# Designing a nanobody against a type III effector

The target was a type III effector from Gammaproteobacteria, or possibly one domain of it.

Target sequence: MTNLPQSPENIESFIKRVTTQGNTVEFEQTISLIDSHYEFNACAFKNGEQHNEAGTNLGSCKILAFAKLNNLPEHATLHCFGRYYREDVLLNPKGTDHANIRNFIQFGWQGVSFSQLPLVQKS

The starting nanobody had this sequence: EVQLVESGGGLVQPGGSLRLSCAASGGSISTSEMGWFRQAPGKEREFVAAILVPVDLIAYADSVKGRFTISADNSKNTAYLQMNSLKPEDTAVYYCAKQEDSSPLDWGQGTLVTVSS

Structure prediction before any mutation:
């Protein structure tokens, strides 16, 4: 058996884990879960003061769209970013990297809008 | 200072193929998101393909899915766009872009692709 993850986690199980045990979730696991269950079509999106052109900030586009579709609270949404949130952003509050994570902390769901739906669940 | 140089554009018949290259200097692509965008005359620039190089997260515009393939070669500090089954509507100037951590994009000069019967 390879060292790759076993079969993909289902959406319900992932949501429970990220909501109740968020510190166990890493960015690559979130992306892998989304890609296992959704077709992705990048689009423009707003997040607080960050205006993201279609085709940029692919990770934020996928994660924020997934979290919005599944009604994740803000804290669980942030944990979907894994160490980019928990280490890069939280341990460096004066940093300028990861503008999308930092804007989501500041503006929350009220600041997020998509030009179109970037995720369509696979049948 | 990051500089991006596109190459590989040209004239090709419908159904043909081209491979675009984007050579970067003044910064590594290994931690970057690399993208291809295109602009036809009189139209707004539109997204074609992007890759988040560290994790190979790839996205395509619907209009090119199945026909175009983006890739990156860290050893050559170069991103590529393989374009197959080309159509007249793919005619445009193709631009490479590089981005770090939601920073403003760095842009190349563009390379012209013309698909004409």
């Amino acid at each position: 058996m390879t060292n790759l993850p076993q079969s993909p986690e289902n959406i319900e199980s992932f949501i429970k884990r990220v909501t109740t045990q968020g510190n166990t979730v890493e960015f690559e696991q979130t992306i892998s879960l989304i890609d296992s269950h959704y077709e992705f079509n990048a689009c423009a999106f707003k997040n607080g003061e960050q205006h993201n052109e279609a085709g940029t900030n692919l990770g934020s586009c996928k994660i924020l769209a997934f979290a919005k579709l599944n009604n994740l609270p803000e804290h669980a949404t942030l944990h979907c970013f894994g160490r980019y949130y928990r280490e890069d952003v939280l341990l460096n509050p004066k940093g300028t990297d990861h503008a999308n994570i930092r804007n989501f902390i500041q503006f929350g769901w009220q600041g997020v809008s998509f030009s179109q739906l970037p995720l369509v669940q696979k049948s | 200072e990051v500089q991006l140089v596109e190459s590989g554009g040209g004239l090709v018949q419908p159904g043909g193929s081209l491979r675009l290259s984007c050579a970067a200097s003044g910064g590594s692509i290994s931690t970057s998101e690399m993208g291809w965008f295109r602009q036809a005359p009189g139209k707004e620039r539109e997204f074609v393909a992007a890759i988040l190089v560290p994790v190979d997260l790839i996205a395509y515009a619907d209009s090119v899915k199945g026909r175009f393939t983006i890739s990156a070669d860290n050893s050559k500090n170069t991103a590529y766009l393989q374009m197959n089954s080309l159509k007249p509507e793919d005619t445009a100037v193709y631009y490479c872009a590089k981005q770090e951590d939601s920073s403003p994009l760095d842009w190349g000069q563009g390379t012209l692709v013309t698909v004409s019967s």

Residues are numbered sequentially along each chain, with no antibody scheme. The structures and binding effects described here may be plausible, but all were computed and none was measured.

The site centred on the target's Gly55–Asn57 loop and the helix that follows, bearing Leu58 and Lys62. Phe27, Ile31 and Phe40 offered hydrophobic surface, while Asp97 to Asn100 formed a mostly polar patch. The nanobody met the central loop with Glu33 of CDR1, the hydrophobic surface with CDR2 and the polar patch with CDR3. Each mutant was made from the running best, initially this starting design.

## CDR3 and the polar patch

The first mutant combined Leu57Val, Asp101Asn, Ser102Met and Leu105Trp, and it ranked far lower than the start. No reliable pose emerged, so its contacts were unknown. In the parent, Ser102 had hydrogen-bonded to the target's Asn57 and Asn100, which a methionine side chain could hardly reproduce, though any of the four mutations may have contributed.

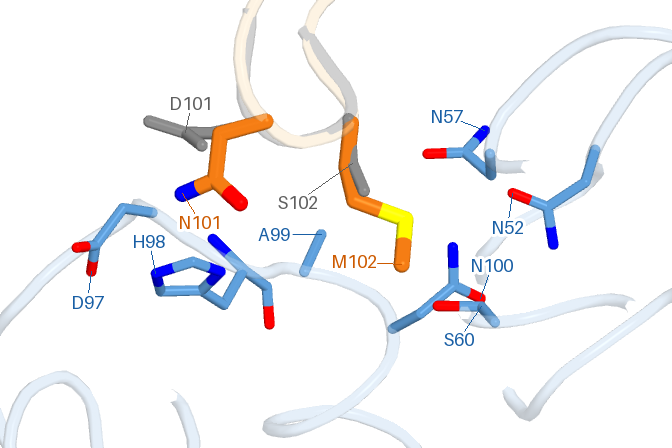
Ser102Met and Asp101Asn laid onto the earlier pose near the target's Asn57, Asp97 and Asn100, with old side chains gray, new ones orange and target residues blue. Each close-up shows one of several predicted models, with close polar atoms joined by dashes; the discussion ignores those that don't recur across predictions.

Leu52Asn, Ala59Pro, Gln99Leu and Leu105Arg together were predicted to diminish binding greatly. This complex could not be modelled with confidence either. Two leucines that had rested on the target's Phe27 and Thr56 became polar, and proline may have distorted CDR2 where Ala59 had met the target's Phe40 and Leu58.

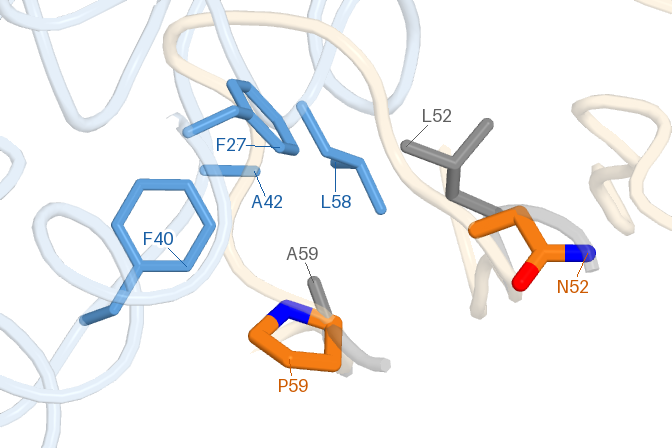
Ala59Pro and Leu52Asn laid onto the earlier pose, with the target's Phe27, Phe40 and Leu58.

With Leu57Gly, Ile58Lys and Asp101Ser, computed binding went up, and all three were carried into a new running best. Asp101 had sat against the target's Asp97, whereas serine removed that like-charge pairing and hydrogen-bonded to the target's His98. The binder's Gln99 and Ser102 also gained hydrogen bonds to the target's Asn57. These gains may have outweighed Gly57's loss of packing on the target's Ile31, Leu58 and Lys62. Binder position 58 made no lasting contact before or after.

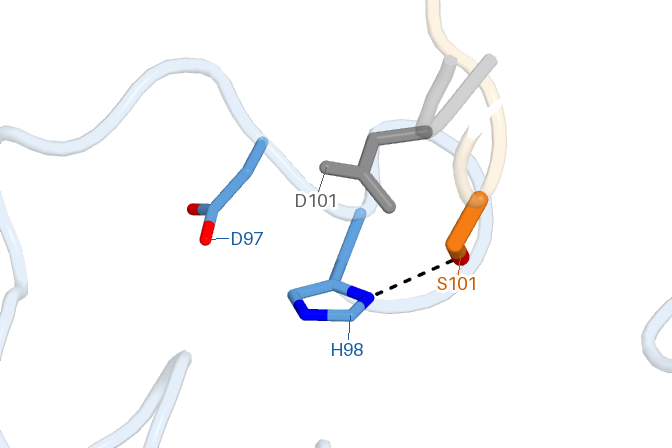
Asp101Ser beside the target's Asp97 and His98.

A mutant carrying Glu33Gln, Ala50Val, Leu52Arg and Ser102Asn ranked much worse than this running best. It had no dependable pose. Arginine put a charge where leucine had met the target's Phe27, and asparagine, though polar, may have been too large to keep serine's hydrogen bonds around the target's Asn57 and Asn100.

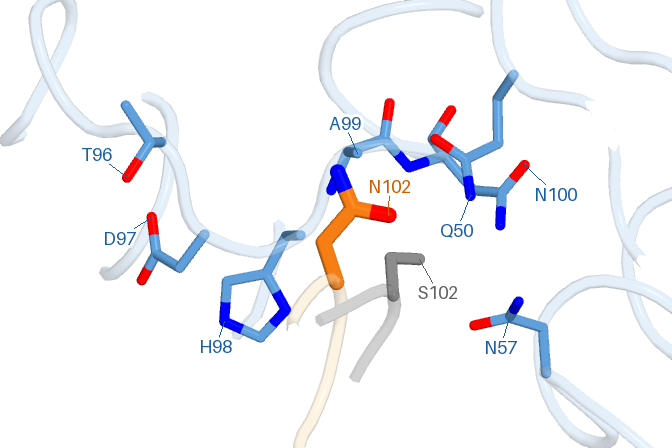
Ser102Asn laid onto the earlier pose among the target's Asn57, His98, Ala99 and Asn100.

Asp56Gly with Ser101Asp was predicted to bind more weakly. Binder position 56 held no steady contact in either form. Asp101 traded serine's hydrogen bond to the target's His98 for one between backbones, and again lay close to the target's Asp97. Renewed charge repulsion was the likeliest explanation, although a glycine could also have loosened CDR2.

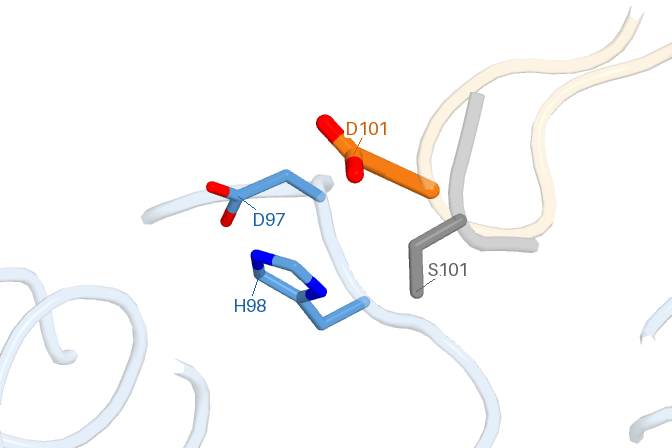
Ser101Asp with the target's Asp97 and His98.

Computed binding went down sharply with Ile51Leu, Gly57Leu and Ser102Thr. Binder position 51 only grazed the target's Leu58 either way, and Leu57 recovered its original packing. Thr102, however, lost serine's hydrogen bonds and merely brushed the target's His98 and Ala99, while the neighbouring Ser101 lost its bond to His98. Threonine keeps the hydroxyl, so its extra methyl group may have been too much for this spot.

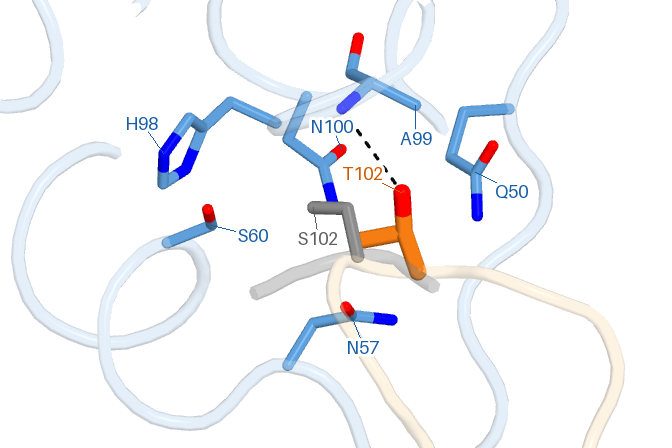
Ser102Thr near the target's Asn57, His98, Ala99 and Asn100.

## The central loop and its flanks

Leu52Tyr paired with Gln99Leu ranked far lower. No credible pose was found. Leucine's side chain could not replace the hydrogen bond from Gln99 to the backbone of the target's Asn57, and tyrosine brought both bulk and a hydroxyl toward the target's Phe27. Their effects could not be separated.

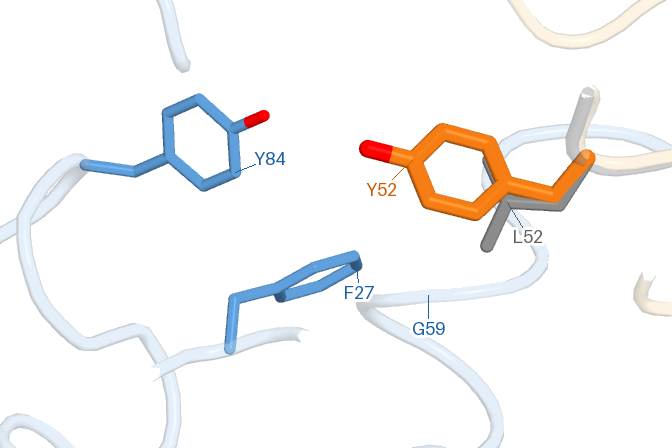
Leu52Tyr laid onto the earlier pose beside the target's Phe27, Gly59 and Tyr84.

Gly57Asp and Ser101Gln were predicted to boost binding, and this mutant became the running best. Where glycine had made only glancing contacts, Asp57 packed on the target's Ile31 and formed a salt bridge with its Lys62, despite lying near its Asp35. Gln101 lay against the target's Asp97 and His98 without adding a charge, and bonded to His98 backbone to backbone. Either mutation could have offset the loss of the binder's Ser102 backbone bond to the target's Asn57.

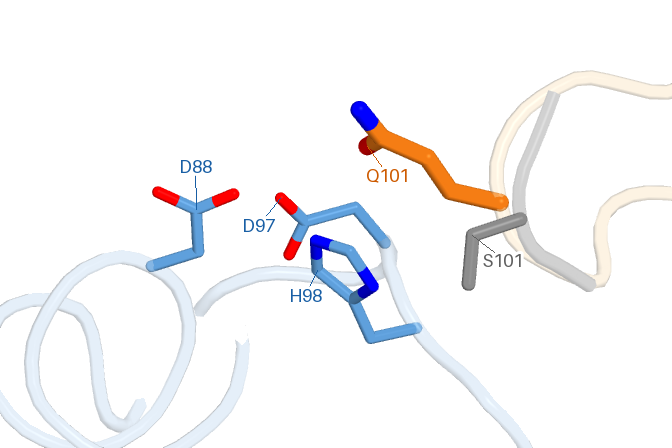
Ser101Gln with the target's Asp88, Asp97 and His98.

The combination of Glu33Ser, Leu52Phe, Gln101His and Ser102Tyr was predicted to bind much more weakly. Its pose was too uncertain to interpret. Serine may have been too short to replace Glu33's bonds to the backbone of the target's Asn57 and Leu58, and a tyrosine ring was probably hard to fit where Ser102 had been.

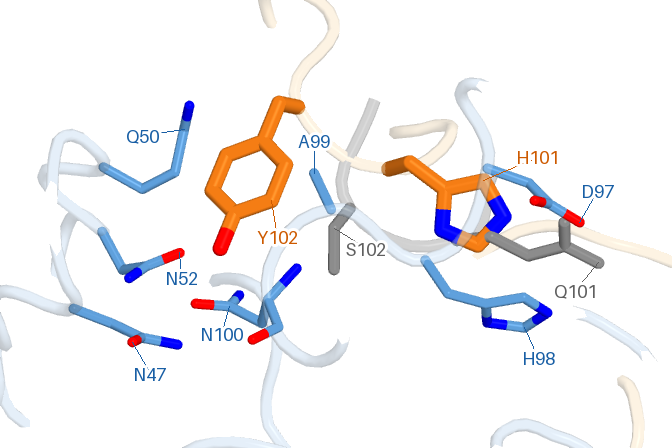
Ser102Tyr and Gln101His with the target's Asp97, His98, Ala99 and Asn100.

Asp56Ser, Asp57Leu and Gln101Ser sent computed binding steeply down. Leu57 exchanged the salt bridge for packing on the target's Phe40, Leu58 and Lys62. Ser101 touched the target's Asp97 but lost hold of His98, and binder position 56 still made no stable contact. Those lost interactions may have mattered, but they did not fully explain so large a drop, since Leu57 and Ser101 had each appeared in a running best.

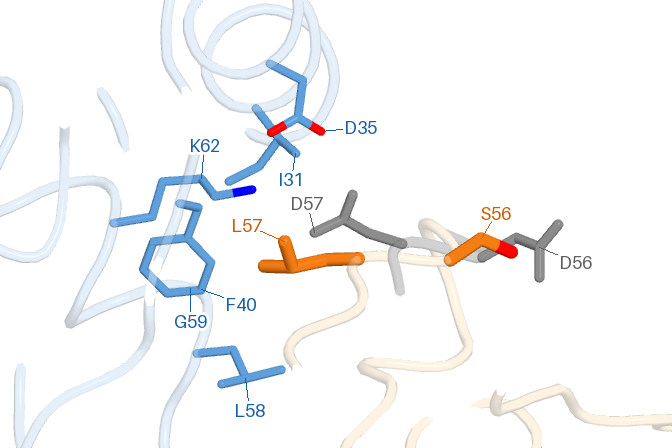
Asp57Leu and Asp56Ser near the target's Asp35, Phe40, Leu58 and Lys62.

Glu33Ala, Leu52Ser, Lys58Tyr and Gln99Thr gave a mutant that ranked far worse. The complex had no trustworthy pose. Shortening binder residues 33 and 99 probably removed their hydrogen bonds to the backbone around the target's Asn57, while serine offered little to the target's Phe27. The binder's Lys58 had only skimmed the target's Lys62.

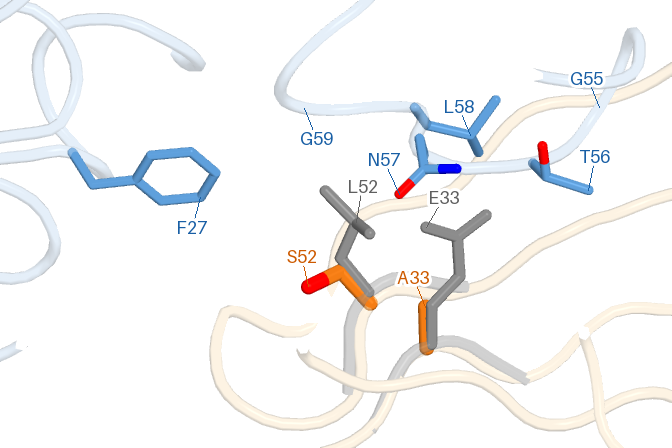
Glu33Ala and Leu52Ser laid onto the earlier pose, with the target's Phe27 and Gly55 to Gly59.

Asp57Glu with Leu105Pro was predicted to diminish binding markedly. The longer acid lost the salt bridge to the target's Lys62 and pressed against its Asp35, apparently keeping the repulsion without the attraction. Pro105 still touched the target's Thr56, but the binder's Glu33 and Leu52 lost their packing on Thr56 and Phe27. Despite some new CDR3 contacts, this suggested a shifted fit that either mutation could have caused.

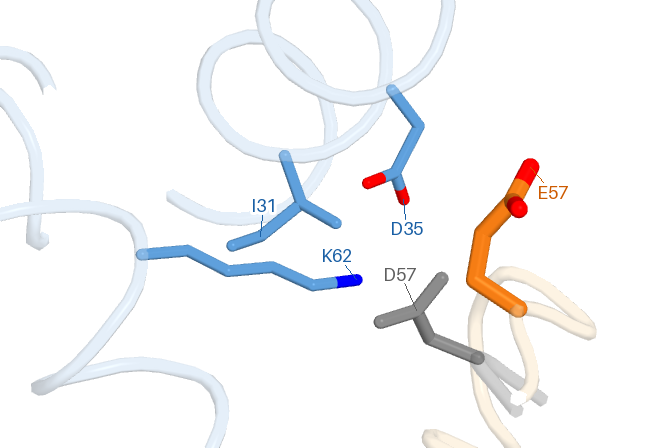
Asp57Glu among the target's Ile31, Asp35 and Lys62.

The mutant with Ala50Leu, Leu52Asn, Gln101Glu and Leu105Asp ranked much lower. It yielded no convincing pose. Glutamate returned a negative charge to the position facing the target's Asp97, and two hydrophobic contacts, with the target's Phe27 and Thr56, were handed to polar side chains. Leucine may also have crowded the spot where Ala50 had met the target's Leu58.

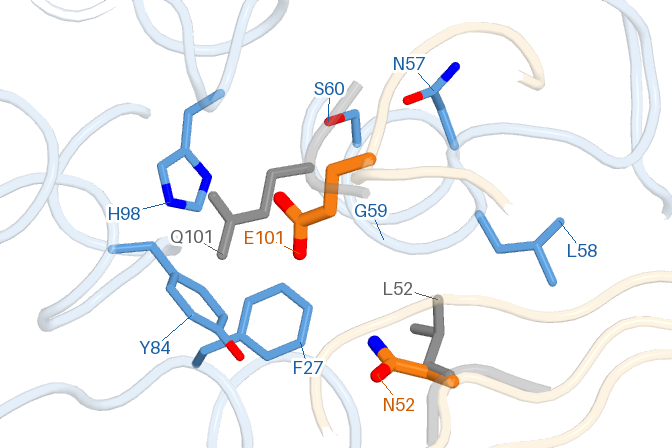
Gln101Glu and Leu52Asn laid onto the earlier pose, with the target's Phe27, Leu58, Tyr84 and His98.

Glu33Asn, Leu52Phe, Asp57Leu and Ser103Gly together were predicted to bind more tightly, and all four entered the running best. Asn33 bonded to the backbone of the target's Gly55 and Leu58, where glutamate had bonded to Asn57 and Leu58. Phe52 reached beyond the target's Phe27 to its Leu58 and Tyr84, and Leu57 gave up the salt bridge to cover the target's Ile31, Phe40, Leu58 and Lys62. The binder's Ala50 gained contact with the target's Gly55, while binder position 103 stayed free of steady contacts. Broader hydrophobic packing was a plausible cause, but Phe52 and Leu57 had both appeared in lower-ranked mutants, so their benefit, if any, seemed to depend on context.

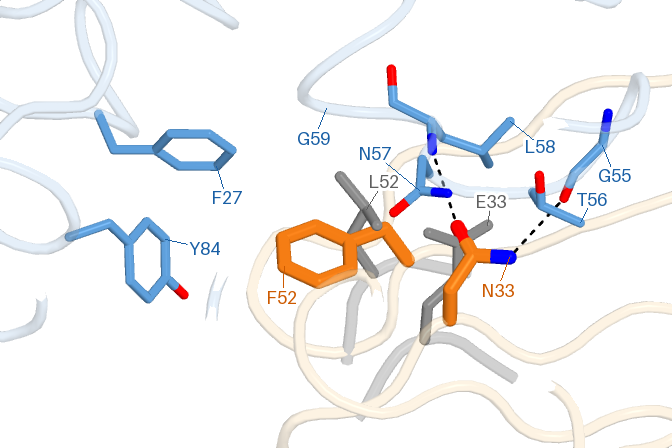
Glu33Asn and Leu52Phe with the target's Phe27, Gly55, Leu58 and Tyr84.

Gln99Leu, Gln101Leu and Leu105Glu lowered computed binding by a wide margin. The pose could not be settled. As in every mutant that replaced Gln99, the side chain able to bond to the backbone of the target's Asn57 was gone. Leu101 also faced the target's polar Asp97 and His98, and Glu105 placed a charge where leucine had packed on the target's Thr56.

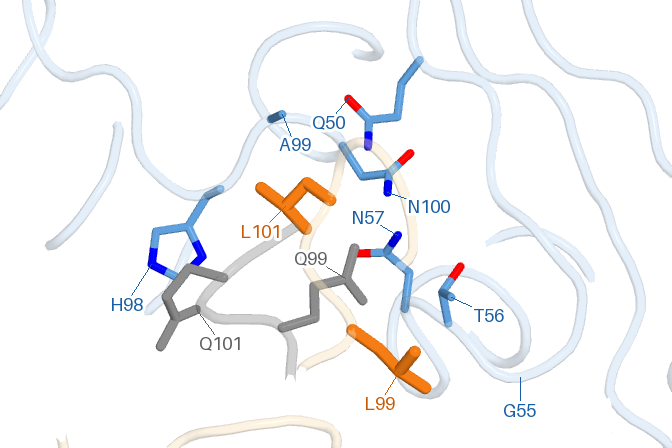
Gln101Leu and Gln99Leu laid onto the earlier pose near the target's Thr56, Asn57 and His98.

With Asn33Gln, Ser102Arg and Leu105Ala, the design ranked far worse. Gln33 kept its backbone bonds and added one to the target's Asn57, but Arg102 lost serine's whole network and only grazed the target's Thr96 and Asp97. Ala105 no longer held the target's Thr56, and the binder's Ala50, Phe52 and Leu57 each lost a contact. The losses in CDR3 probably outweighed the added bond.

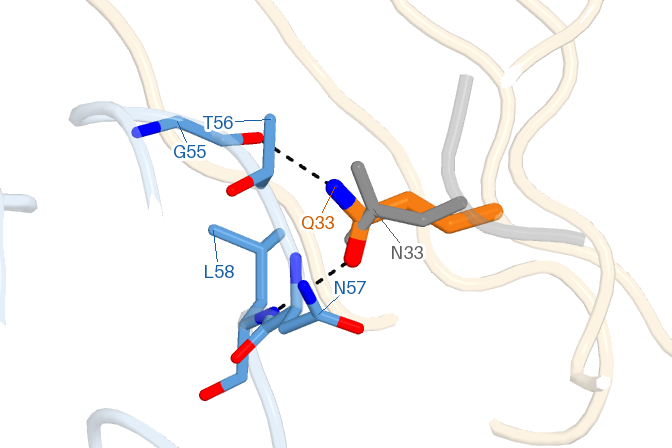
Asn33Gln against the target's Gly55, Thr56, Asn57 and Leu58.

## The whole interface

The overall best was the mutant that introduced Asn33 and Phe52 together. It differed from the start by Glu33Asn, Leu52Phe, Ile58Lys, Asp101Gln and Ser103Gly, ranked far higher, and had a confidently predicted interface.

Its sequence was: EVQLVESGGGLVQPGGSLRLSCAASGGSISTSNMGWFRQAPGKEREFVAAIFVPVDLKAYADSVKGRFTISADNSKNTAYLQMNSLKPEDTAVYYCAKQEQSGPLDWGQGTLVTVSS

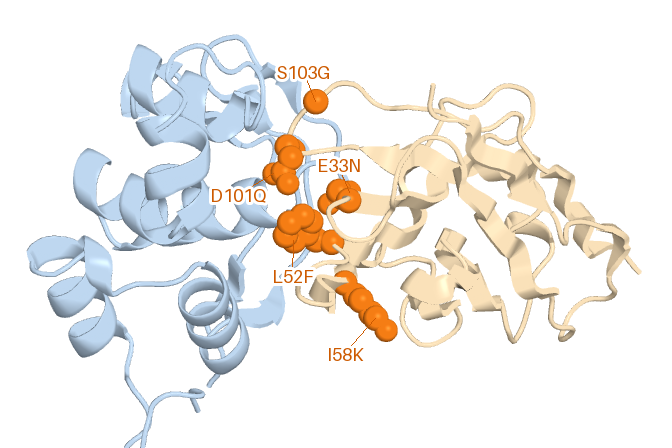
The final complex, with the target pale blue, the binder pale orange and side chains that differ from the start as orange spheres.

The predictions favored hydrogen bonds to the target's central loop, supplied by the binder's Asn33, Gln99 and Ser102. Ser102 also bonded to the target's Asn100, and every mutant with a larger residue there fell far behind. At binder position 101, facing the target's Asp97 and His98, they favored a neutral polar side chain such as glutamine.

On the hydrophobic side, they favored Phe52 against the target's Phe27, Leu58 and Tyr84, with small alanines at binder positions 50 and 59 and Leu105 on the target's Thr56. Binder position 57 was more permissive, accepting leucine for packing or aspartate for pairing with the target's Lys62, depending on the other residues. The framework added Phe47 packing, an Arg45 salt bridge to the target's Glu53 and a Lys65 bond to its Asn41, none of them tested by mutation.

Because no mutation was tried alone, these preferences remain inferences. The predictions argued against acids at binder position 101, glutamate at 57, polar groups at 52, extra bulk at 102, and giving up Gln99 or Leu105.